Designing a minibinder for a plant cold-shock domain protein

The starting design is an 82-residue minibinder that lays its first helix and fourth strand against the beta sheet of its target, a CSD (cold-shock domain) protein from flowering plants (Mesangiospermae). All structures and binding outcomes here are computed, not measured.

Target: MSSRLTGKVRWFNDQKGYGFITPDDGSVELFVHQSEIQTNGFRSLAEGESVEYQIEIDNNGRSRAVSVTGPNGASVQGTKRDNDGGYEHGDLSNL

Starting design: DNYLVGELTYEFYDENGRIVATIKVEAYVDERRNVEVNLRAYGEATEEMVYDVIYDVHQMLVKRYPDYRYEFDVEYEDEEEQ

Predicted starting complex, target first:
């Protein structure tokens, strides 16, 4: 599946490394694990931030967001501004 | 100020029908639009089992409490009983 979908982060627990995304089209909430977050910095998501993703459905019919980025493939905003503070920087330490 | 709005128990079985893990869920809401969900995981509970339970519980709660703030807490416990 090559299409990218859009949504907003409902909540994300930085310590536990998971949360949920509300799709913009009003479909079911999507579970998101920190391993799917595309960023050069700390893997987190900020409540309310806009994201793009693809959906994977597991063997039990549960929907997860994968390959999660910010708009237009950008790094997510996250809850920390260590290396995503609006500037692209190629030497991020948290990779 | 919070009150219990849901209790669920999830049991996970092996191929012989024996329980290998149990996840007990308590969900609370308060007057400030917070939903707190406590998961207690017993036995050989895996993170994937926990994530599956979180997914199911969240889907059920978000329909009734759509504009609430959510907090899930997970504790892995020693055996509940022998």

The binder's Y51, I54, H58, Y70 and F72 cover an aromatic patch formed by target W11, Y18, F20, F31 and H33. Beside it, the binder's acidic E48, D52 and D56 meet target R62 and R64. Each trial makes substitutions in the best binder so far, the incumbent, and is compared with it.

1. What does I54->V/H58->R do, given that I54 rests on target Y18 and F20, while H58 hydrogen-bonds to W11 and touches F20 and E29? Computed binding goes down sharply. No reliable placement emerges, so one can only infer that a smaller side chain, a long charged one, or both fit the aromatic patch poorly.

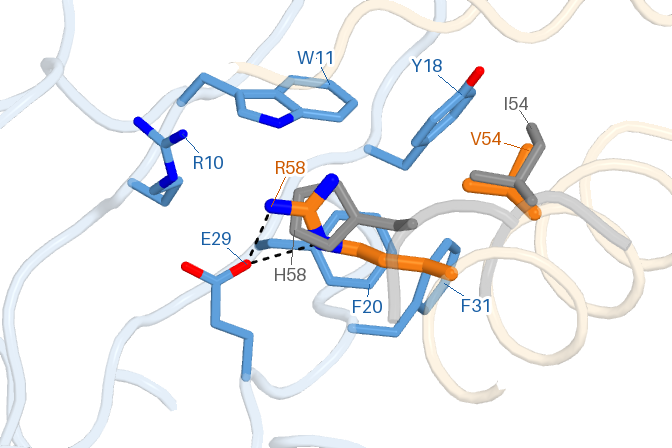
I54->V/H58->R near target W11, Y18, F20 and E29, with old side chains gray, new ones orange and target residues blue. Throughout, dashed lines are the polar contacts of just the one model drawn; a bond that most other predictions lack is treated as absent in the text.

2. Binder Q59 hydrogen-bonds to the backbone of target E29, and D73 grazes target K16; how does Q59->N/D73->N fare? Computed binding goes up, making this the incumbent. N59 keeps the backbone bond and packs against E29, while N73 and the backbone of binder F72 hydrogen-bond to K16. Binder Y55 also gains a bond to target S63. Either amide may improve the polar fit.

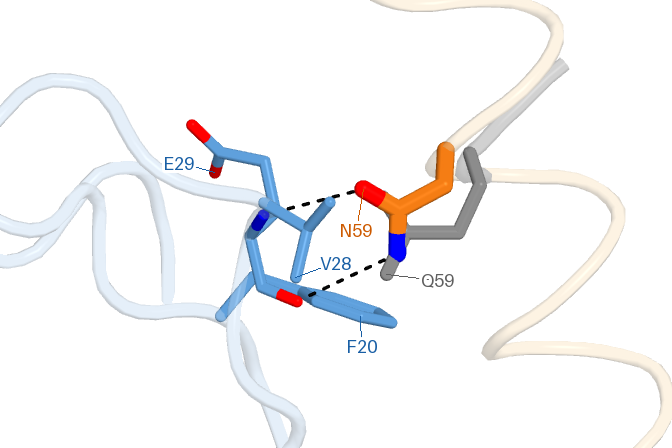
Q59->N beside target F20, V28 and E29.

3. Binder I54 lies on target Y18 and F20, and Y55 leans on target R62 and bonds to S63; what follows from I54->Y/Y55->W? Computed binding goes down a long way. Y54 hydrogen-bonds to Y18 but leaves F20, W55 reaches target V28 and bonds to the backbones of E29 and S63, and binder H58 loses its bond to target W11. The larger rings may unseat the helix despite their new contacts.

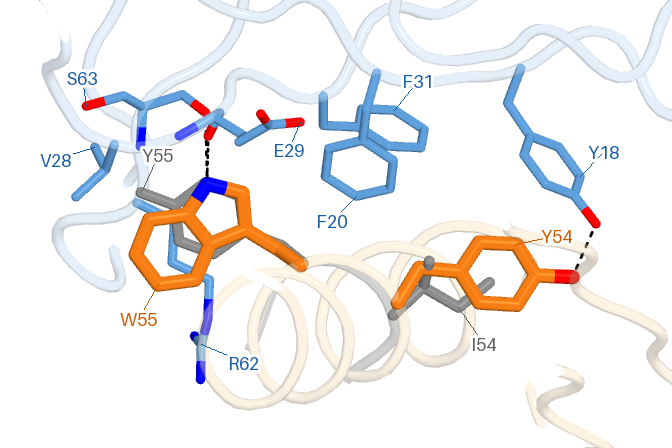
I54->Y/Y55->W among target Y18, F20, V28, R62 and S63.

4. What happens with Y51->D/D52->Q, when Y51 nestles among target Y18, F31, H33 and R64, and D52 forms salt bridges with R62 and R64? Computed binding goes down steeply, and the binder finds no dependable position. Losing the ring, the salt bridges, or both is a plausible cause.

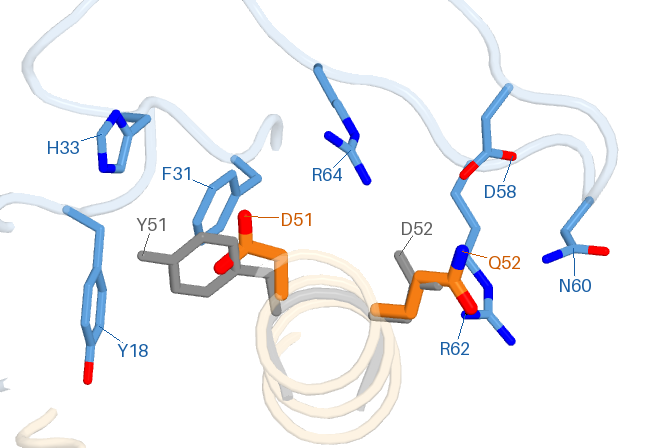
Y51->D/D52->Q with target Y18, F31, H33, R62 and R64.

5. How does the design respond to Y55->Q/H58->W, which replaces the tyrosine at target R62 and S63 and the histidine bonded to target W11? Computed binding goes down markedly. Q55 touches target F31 and R62, and W58 spreads over R10, W11 and F20, bonding to E29 in place of W11. Binder N59 loses its hold on E29, suggesting that the new pair disturbs its neighbours.

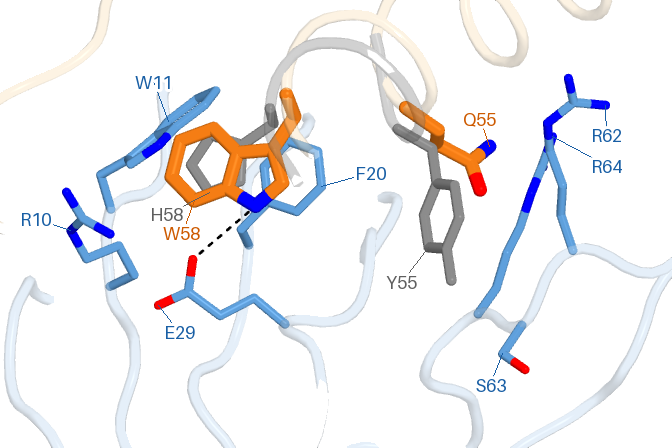
Y55->Q/H58->W near target W11, F20, E29, R62 and S63.

6. Binder D52 pairs with target R62 and R64, and H58 sits against target W11, F20 and E29; what comes of D52->Q/H58->R? Computed binding goes down heavily, with no trustworthy arrangement to inspect. Both substitutions make the helix more positive, which may suit an arginine-bearing surface poorly, though neither is tested alone.

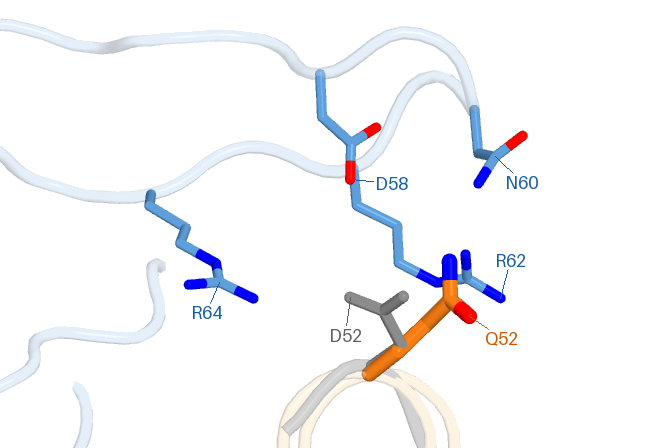
D52->Q, laid onto the earlier design's pose, near target D58, R62 and R64.

7. What about D52->S/F72->L, where D52 bridges the target arginines and F72 lies on target W11, its backbone bonded to K16? Computed binding goes down by a wide margin. S52 bonds to R62 through its backbone but cannot form salt bridges. L72 still touches W11, yet the bonds from binder positions 72 and 73 to K16 disappear. Both the missing charge and a loosened strand could contribute.

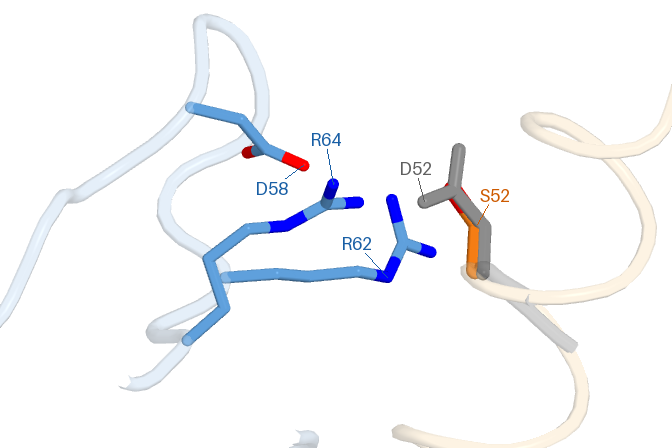
D52->S beside target D58, R62 and R64.

8. With binder D52 salt-bridged to target R62 and R64, and V74 just brushing target Y18, where does D52->E/V74->F lead? Computed binding goes down sharply. F74 packs against Y18, but E52 only skims target N60 and R62, and binder F72 loses its bond to target K16. Glutamate keeps the charge, so side-chain length may matter at 52, although the bulkier F74 could also be responsible.

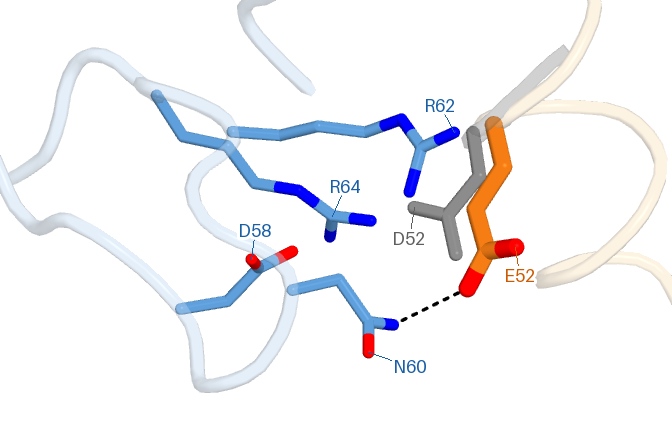
D52->E with target D58, N60, R62 and R64.

9. What is the effect of I54->V/N59->R, given that I54 covers target Y18 and F20 and N59 holds the backbone of target E29? Computed binding goes down greatly, and the binder cannot be placed with confidence. Valine may underfill the space over the rings, and arginine may be too long to replace asparagine, even beside an acid.

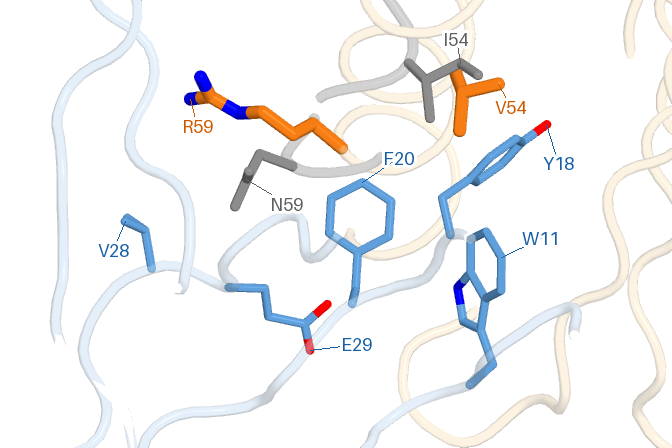
I54->V/N59->R near target Y18, F20, V28 and E29.

10. Binder D56 forms a salt bridge with target R62, and F72 contacts target W11 and K16; how does D56->Q/F72->M turn out? Computed binding goes down steeply. Q56 makes no lasting contact, M72 keeps W11 without the K16 bond, and binder E48 switches from target R64 to R62. A rearranged charge network, the lost ring, or both probably account for it.

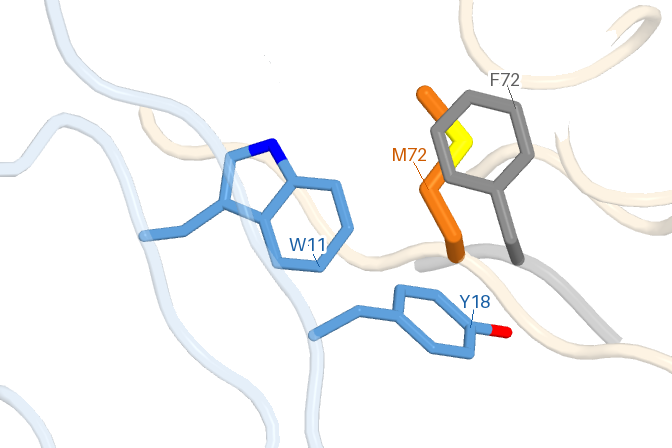
F72->M beside target W11 and Y18.

11. What does G6->E/V25->A/R69->K/E71->D do, when none of these strand residues steadily touches the target? Computed binding goes up, and all four carry forward. K69 forms a salt bridge with target E47 and D71 with target K16, although binder Y55 loses a bond to target S63. The new charge pairs are a likely explanation, but their share cannot be separated from that of the other substitutions.

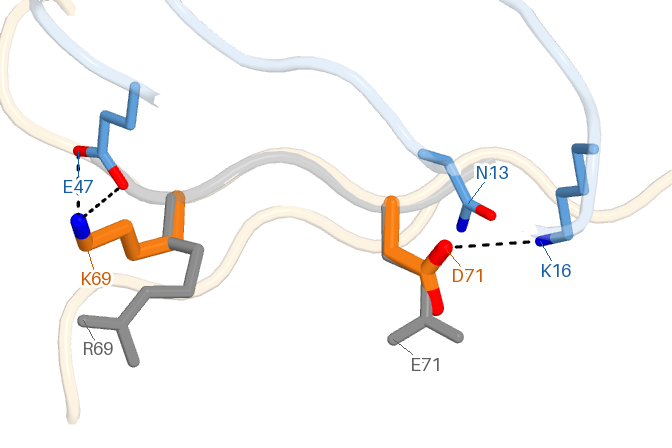
R69->K/E71->D with target N13, K16 and E47.

12. Binder D52 bridges the arginines while lying near the like charge of target D58, and N73 bonds to target K16; what results from D52->H/N73->M? Computed binding goes down a long way. H52 hydrogen-bonds to D58 and still touches R62, but the salt bridges vanish, and M73 hardly reaches K16. Relieving the repulsion apparently does not repay those losses.

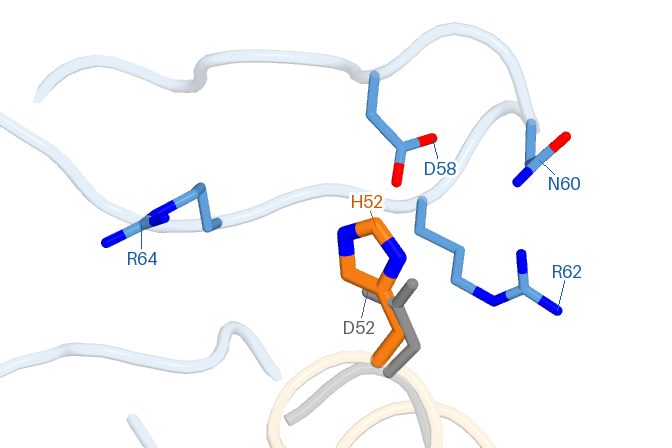
D52->H among target D58, N60, R62 and R64.

13. How does D1->S/V74->A fare, with D1 making no steady contact and V74 only grazing target Y18? Computed binding goes up, giving a new incumbent. S1 remains uninvolved, while A74 packs against target L95 and joins it in a backbone-to-backbone hydrogen bond. Binder Y55 regains its bond to target S63. The smaller side chain may let the target's tail settle along the strand.

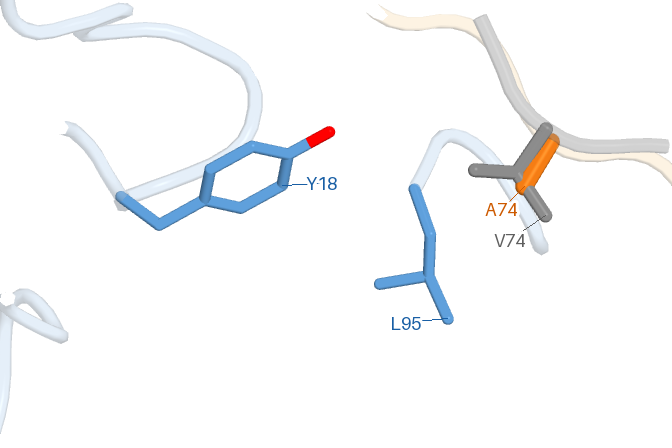
V74->A near target Y18 and L95.

14. What follows from D52->W/N59->M/Y70->W/D71->W, whose old residues meet the target's arginine pair, E29, W11 and K16, respectively? Computed binding goes down heavily. W52 rests on target R62, M59 on F20 and E29, and W70 on R10 and W11, while W71 finds no steady partner. The added nonpolar surface seems a poor exchange for the lost salt bridges and hydrogen bonds.

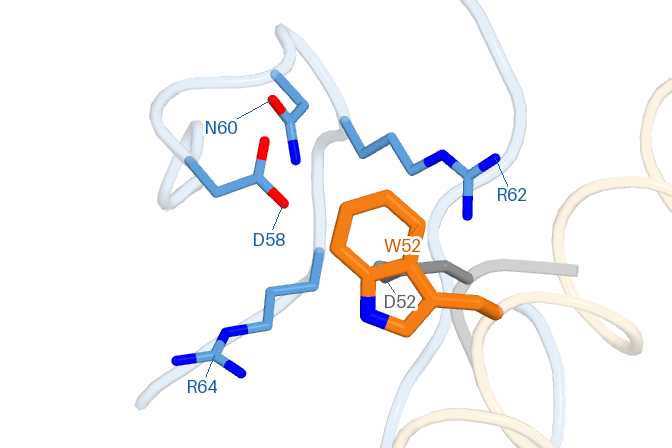
D52->W beside target D58, N60, R62 and R64.

15. Binder N59 holds target E29, and A74 holds target L95; what happens when N59->Q/A74->V restores the starting residues? Computed binding goes down. Q59 keeps the same kinds of contact with E29, but V74 loses L95, and binder Y55 loses a bond to target S63. Together with trial 13, this points toward alanine at 74, without excluding a part for position 59.

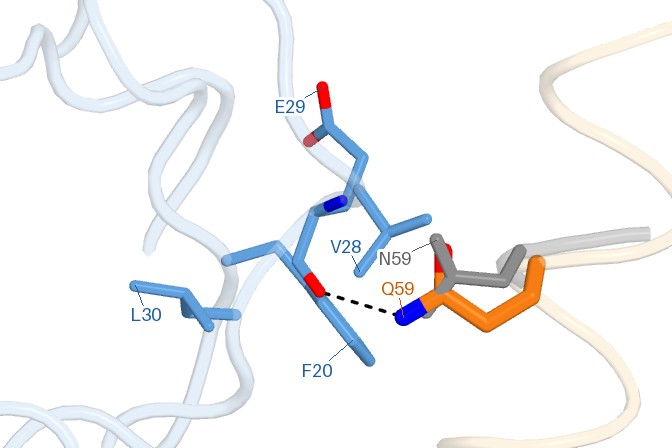
N59->Q with target F20, V28, E29 and L30.

16. The binder's own E47 and Y76 both lean on target L95, so what does E47->Q/Y76->E do? Computed binding stays about level, and the incumbent remains. Neither new residue keeps a steady contact, suggesting that this packing around the tail contributes little.

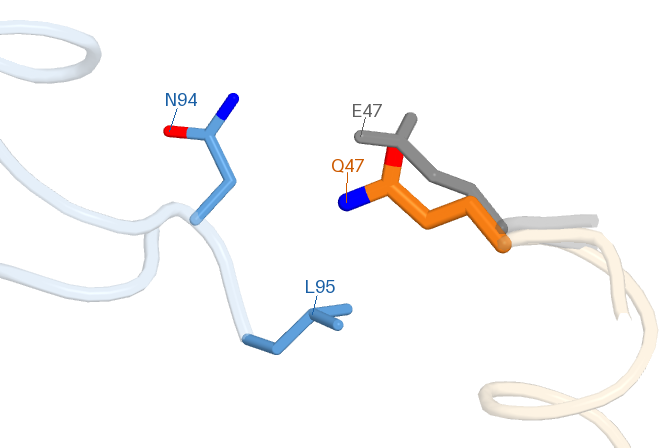
Binder E47->Q near target N94 and L95.

The best design is the one from trial 13, which also carries the substitutions of trials 2 and 11. Its computed binding is far above that of the start, and its interface is predicted with confidence.

Final design: SNYLVEELTYEFYDENGRIVATIKAEAYVDERRNVEVNLRAYGEATEEMVYDVIYDVHNMLVKRYPDYKYDFNAEYEDEEEQ

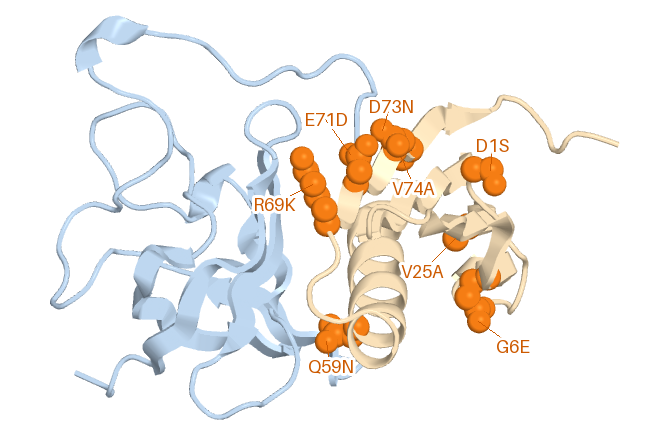
The final complex, with the target pale blue, the binder pale orange and side chains that differ from the start as orange spheres.

Because every trial changes several residues, preferences at single positions are inferences. On the binder's helix, the predictions favor a close fit to the aromatic patch: tyrosine at 51 against target Y18, F31 and H33, isoleucine at 54 over Y18 and F20, and histidine at 58 bonded to W11. They favor acids at 48, 52 and 56 facing target R62 and R64, particularly aspartate at 52, along with tyrosine at 55 beside target S63 and a short amide at 59 for the backbone of target E29.

On the binder's strand, they favor aromatic rings at 70 and 72 against target W11, aspartate at 71 and asparagine at 73 for target K16, and a small residue at 74 that leaves room for target L95. They weigh against removing the helix's acids, putting arginine at 58 or 59, resizing the side chains over the aromatic patch, and trading well-placed polar contacts for bulk.